# A nanobody against a BrnT family toxin

The target was a BrnT family toxin from the Terrabacteria group. Its binding site combined a largely hydrophobic stretch of strands, a charged loop and a helix bearing lysines.

Target sequence: MVYTDIQQWRCLVYIESLEIDDHILDKIETKHGITFEEVEEACLSDRRHIRRSREGLYKLFSQTAAGRYVLVVLVYLGSGNWKVVTAREMTDMERRLYSKATGGE

Starting nanobody (VHH): QVQLVESGGGLVQAGDSLRLSCAASGRTFDILALGWFRQAPGKERERVASIYTAGGPPDYADSVKGRFTISRDNAKRTLYLQMNTLKPEDTAVYYCAALDEYDNTYWGQGTQVTVSS

Structure prediction before any mutation:
């Protein structure tokens, strides 16, 4: 079944590049205290969990190298290229759901 | 908070075109996506088209690809839906929607589109 294969692949989604406009980068650093380096760490982490969301957006739940729990919202541009829409820390509920989805341990 | 007001609905014939508008006011800097949804009688609300504040290509439901175009005028804070080659199955209440970064969705009141054969 094609849907089953796609769901299995979502945890292994290939990311060739991340694009971010300067005004979005400034916003996430100013508002959420998240740097582009932390966004990259989260997106390349073995502990990432990616879900398709409303409006055709993708949510990437992950941790930075320092263990910070972050959510990165992405738009797919094709060919492994993605655009960062925003990034912020997970809420407490999102952290609990993330822990369950990734097995916790 | 974001307030959304739709306009441009009406009664048209199959094959006609119609342009919907959505005026946005309030705090819009936290909005990630703007979109159009529709709900026909007895059916679940479905997404029609989405456009992203960070850029990238718009996303369309398969049923409207090639016929509908979503666009935005940032200076006027207005979202548009150009609907061409309308079919009776496009009959629905059309809602403007905005999605913020915490998954809150803000809805307009809706505008009726009726396509007669």

Residues are numbered sequentially along each chain, not by an antibody scheme. All structures and outcomes were computed, and only experiments could confirm them. A script made each candidate by substitution from the reference, meaning the best design so far.

## CDR1 and CDR2 along the strands and helix

The first candidate carried Y52R. The binder's Y52, in CDR2, lay against target E55, L57 and V75 and hydrogen-bonded to the E55 backbone. By the model, this candidate was far less likely to bind. It could not be placed reliably, perhaps because a charged, flexible arginine suited the hydrophobic surface poorly.

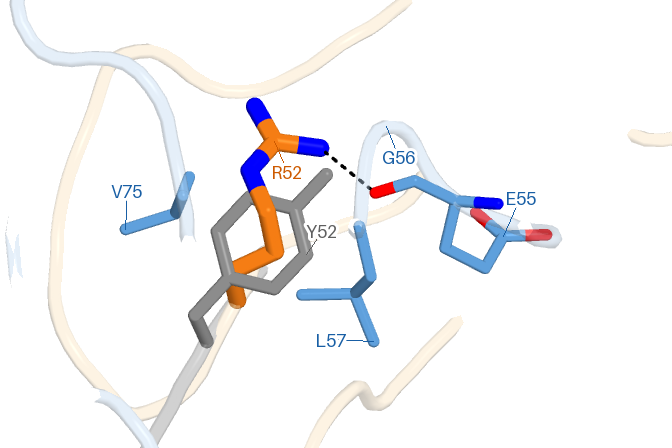
Y52R is shown with the old side chain gray, the new one orange, and target E55, L57 and V75 blue. Dashes in these pictures mark polar contacts in a single prediction; the text follows the consensus of the predictions, so the two can differ.

F29S replaced a CDR1 phenylalanine that only grazed target K27 and K31. The model judged binding more likely, and this candidate became the reference. The S29 backbone hydrogen-bonded to target K27 and binder L99 met target R54, although binder R27 approached the similarly charged target K31. Removing a bulky ring may have let the loop settle against the helix.

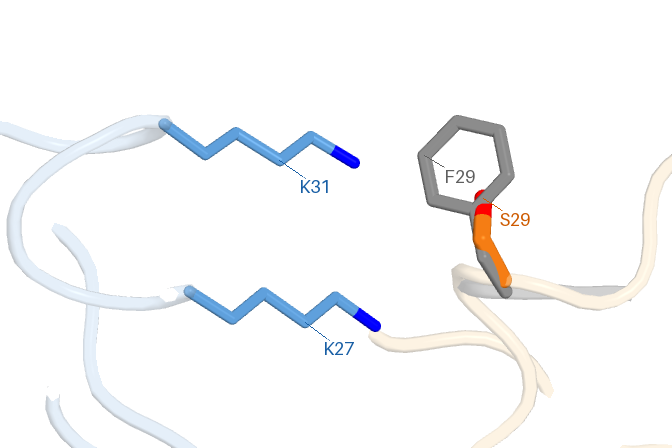
F29S is shown beside target K27 and K31.

A54S altered a CDR2 alanine that touched target I24 and V85 and made a backbone hydrogen bond to K83. Predicted binding became less likely. Serine kept the K83 and V85 contacts but lost I24, and binder A33 and F37 parted from target E55. A hydroxyl was probably a poor match for these nonpolar neighbours.

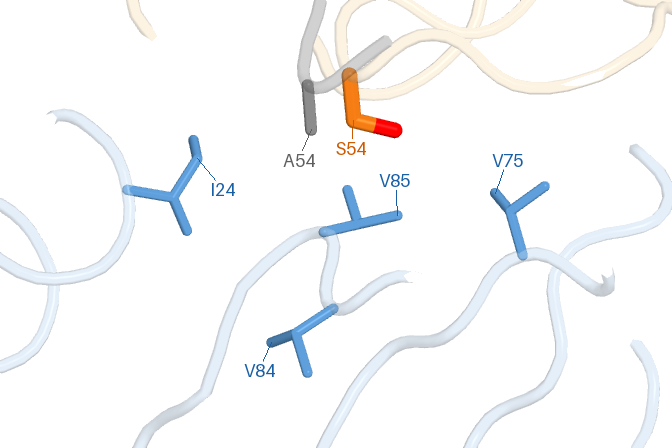
A54S appears with target I24, V75 and V85.

L32I+A33V changed adjacent CDR1 residues: L32 rested on target V73, V85 and T86, and A33 on E55. The candidate was about as likely to bind, by the model, so the reference stayed. The nanobody sat differently, however, with I32 against target I50, R51, R52 and Y58, and V33 against target L12 and V13. The tie therefore said little about either substitution at the original site.

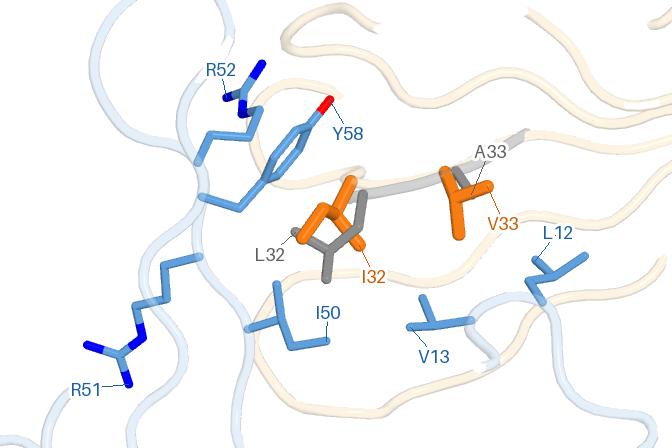
L32I+A33V is drawn with the old binder laid onto the new pose, near target L12, V13, I50 and Y58.

G55Y+G56E added side chains in CDR2, where both glycines brushed target K83 and binder G56 also skimmed L77. The model found binding far less likely and gave no dependable arrangement. The turn may have needed glycine's small size or backbone freedom at one or both positions.

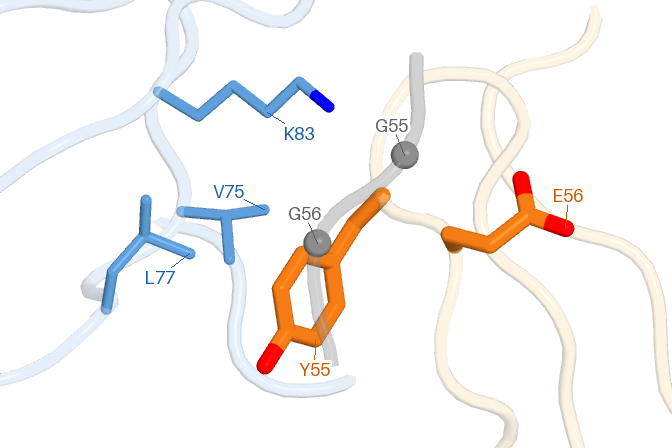
G55Y+G56E is shown near target V75, L77 and K83.

## CDR3 and CDR2 on either side of the site

S50N+E101T altered two polar contact points. Binder S50 hydrogen-bonded to target E55, while E101, in CDR3, formed a salt bridge with target K31, hydrogen bonds to H32 and T86, and a backbone hydrogen bond to R88. This pair was far less likely to bind in the model, which found no convincing complex. Losing the negative charge was a plausible cause, but the asparagine could also have contributed.

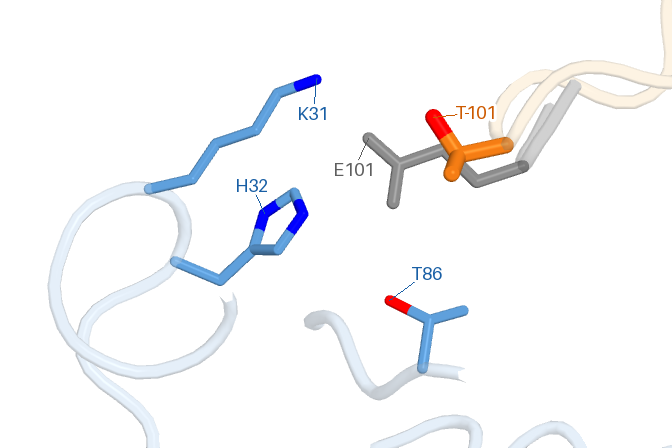
E101T is laid onto the earlier design's pose, beside target K31, H32 and T86.

E101D shortened the acid that reached target K31, H32 and T86 by one carbon. Binding was predicted to be far less likely, and the placement was too uncertain to read contacts from. Keeping the charge was not enough in this reference, possibly because aspartate fell short of its partners.

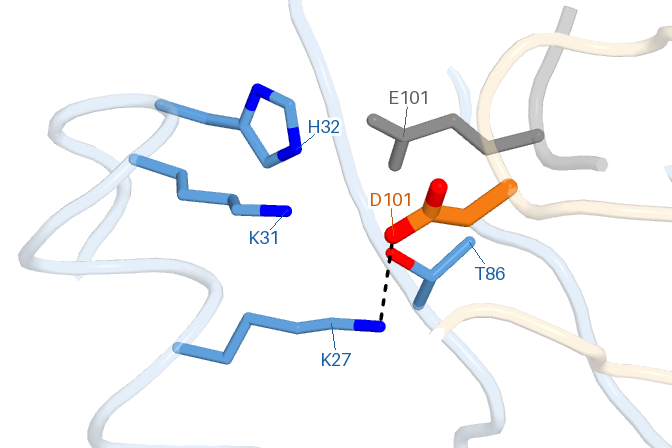
E101D appears with target K27, K31, H32 and T86.

A54I+Y102D enlarged the alanine beside target I24 and V85 and replaced a CDR3 tyrosine lying against target R88 and T91. The model rated the candidate far less likely to bind. The nanobody shifted, with I54 touching target V75, K83 and V85 and D102 finding no lasting partner. Either added bulk or the missing ring could have been responsible.

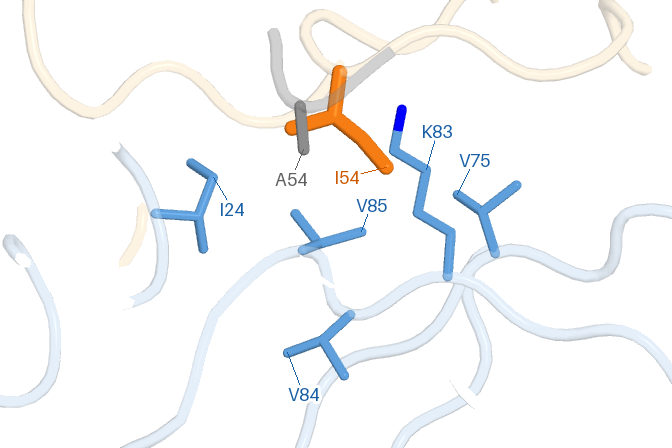
A54I is shown among target I24, V75, K83 and V85.

S29G+Y52R changed the serine whose backbone bonded to target K27 and the tyrosine covering target E55, L57 and V75. Modelled binding was far less likely, with no trustworthy placement. Y52R had done the same alone, so the glycine's effect could not be read.

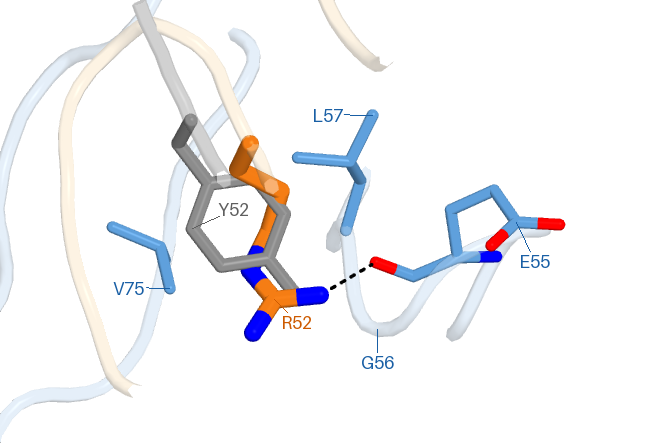
Y52R is drawn beside target E55, G56, L57 and V75.

G35N+G56Q replaced binder glycines at the margins of contact, G35 near target E55 and G56 near target L77 and K83. This candidate was less likely to bind, by the model. N35 still hardly reached E55, while Q56 met target V75. Target E55 lost its contacts with binder A33 and F37 and its hydrogen bond from S50, which may have outweighed the gains elsewhere.

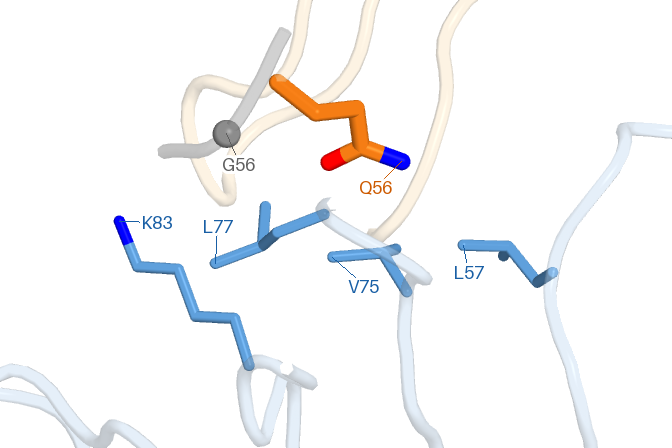
G56Q appears near target L57, V75, L77 and K83.

S50P replaced the CDR2 serine that touched and hydrogen-bonded to target E55. The prediction made binding far less likely. Proline still touched E55 but could not donate a hydrogen bond, and it may have distorted the binder's strand. A new salt bridge from binder D59 to target R52 apparently did not compensate.

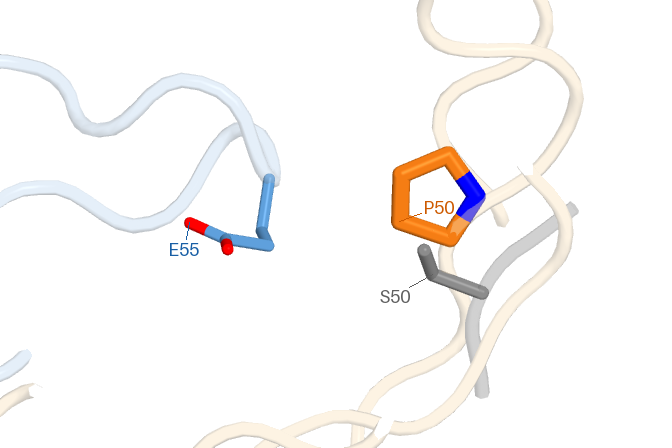
S50P is shown with target E55.

Y102D alone removed the ring resting on target R88 and T91. The candidate came out far less likely to bind in the model. D102 made no persistent contact despite the nearby arginine, suggesting that a broad ring served better here than an opposite charge. This substitution was enough to account for the A54I+Y102D result, leaving A54I unresolved.

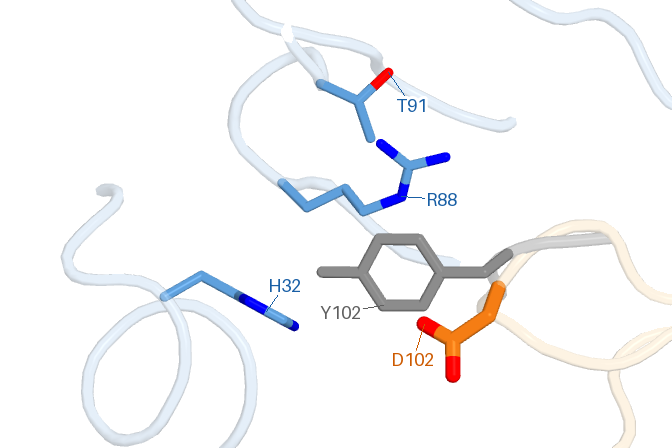
Y102D is drawn near target H32, R88 and T91.

Y52I put a branched hydrocarbon where tyrosine had met target E55, L57 and V75. By the model, binding was far less likely, and no reliable complex emerged. Hydrophobicity alone seemed insufficient without tyrosine's shape or its hydrogen bond to the target backbone.

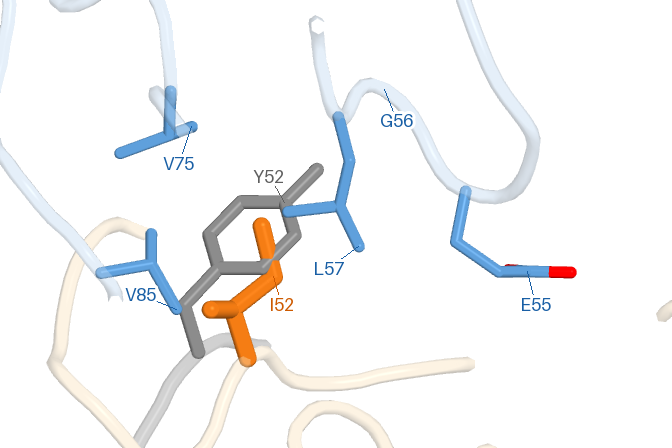
Y52I appears among target E55, L57, V75 and V85.

## The hydrophobic centre and its charged rim

L32I+E101D changed the leucine on target V73, V85 and T86 together with the glutamate bonded to target K31, H32, T86 and R88. The model found this candidate more likely to bind, and it became the reference. I32 touched target L57, V85 and T86. D101 formed salt bridges with target K27 as well as K31, kept the H32 and R88 hydrogen bonds, and rested against T86.

Since E101D alone had fared so poorly, its effect depended on binder position 32. Isoleucine may have reseated the nanobody so that the shorter acid could reach the lysines.

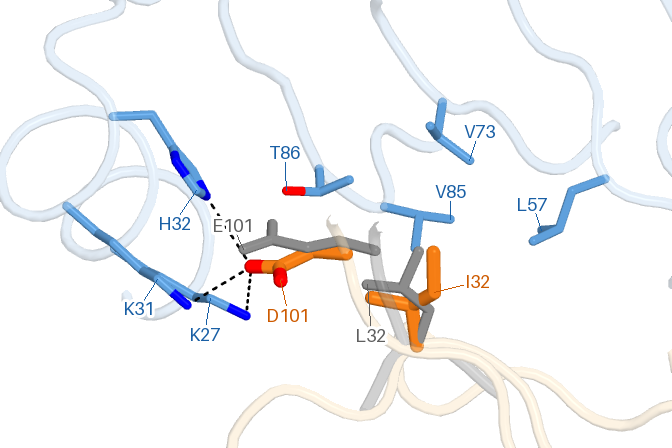
L32I+E101D is shown with target K27, K31, H32, L57, V85 and T86.

T105S removed a methyl group from the CDR3 threonine that hydrogen-bonded to target R54. The predicted likelihood of binding was essentially unchanged, and the reference was kept. S105 only skimmed target R54 and E55, so that hydrogen bond probably contributed little.

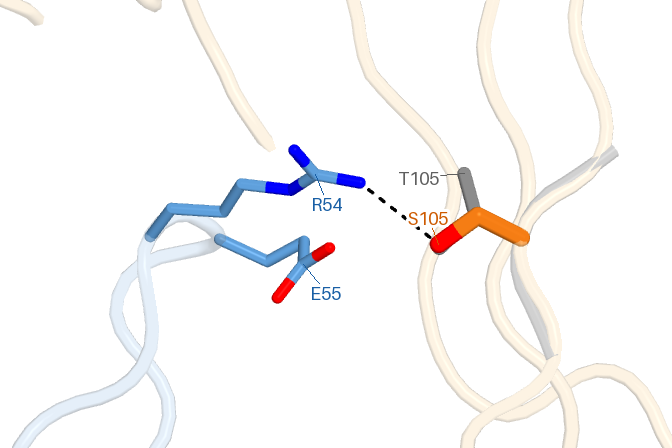
T105S appears beside target R54 and E55.

Y52H+D59L changed two CDR2 residues. Binder Y52 covered target L57 and V75 and bonded to the E55 backbone, while binder D59 formed a salt bridge with target R52. The model judged binding far less likely. Histidine kept the tyrosine's partners, and L59 touched target E55 instead of R52. The lost salt bridge or the smaller, more polar ring could explain the result.

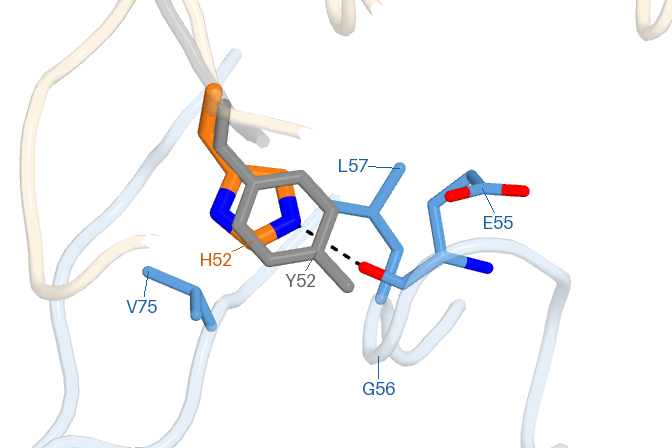
Y52H is drawn with target E55, L57 and V75.

D101Y+D103W exchanged CDR3 acids for aromatics. D101 had paired with target K27 and K31, and D103 with target K59 and R88, though it also lay near the acidic E94. Computed binding was far less likely, with no credible placement. Large neutral rings probably sacrificed charge pairing and may have crowded the site.

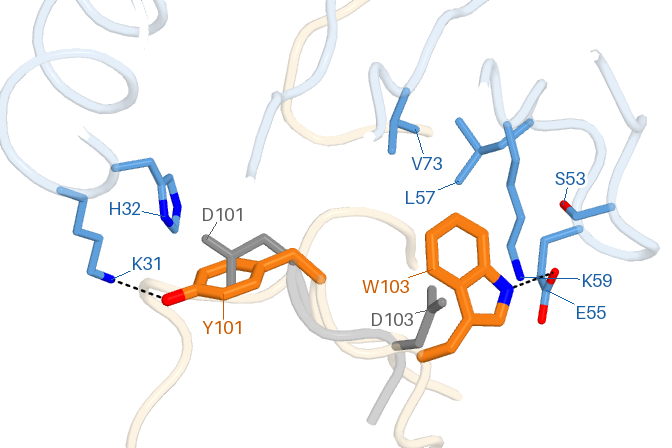
D101Y+D103W is shown near target K31, H32, E55, L57 and K59.

## The whole interface

The best design was F29S+L32I+E101D. By the model it was far more likely to bind than the starting nanobody, and its interface was predicted with moderate confidence.

Final sequence: QVQLVESGGGLVQAGDSLRLSCAASGRTSDIIALGWFRQAPGKERERVASIYTAGGPPDYADSVKGRFTISRDNAKRTLYLQMNTLKPEDTAVYYCAALDDYDNTYWGQGTQVTVSS

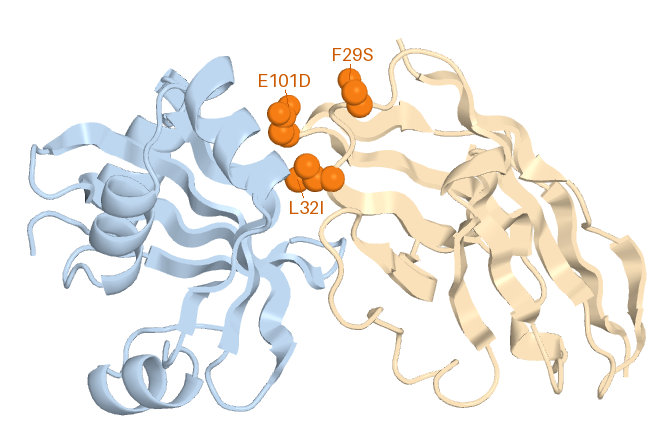
The final complex is shown with the target pale blue, the binder pale orange and the side chains that differ from the start as orange spheres.

The predictions favored a hydrophobic centre surrounded by acids. At the centre, binder I32 and Y52 covered target L57, V75 and V85, with alanine preferred to serine at neighbouring binder position 54. Binder S50 and Y52 held the backbone of target E55, and Y102 laid its ring against target H32 and R88. Around them, binder D30 and D101 paired with target K27 and K31, binder D103 with target K59 and R88, and binder D59 with target R52.

On the binder, serine was favored over phenylalanine at 29, threonine and serine served about equally at 105, and aspartate at 101 was favored only alongside I32. The predictions argued against replacing Y52 or Y102 with the residues tried, and against proline at 50. Less specifically, because the substitutions came in pairs, they also argued against removing the acids or enlarging the CDR2 glycines.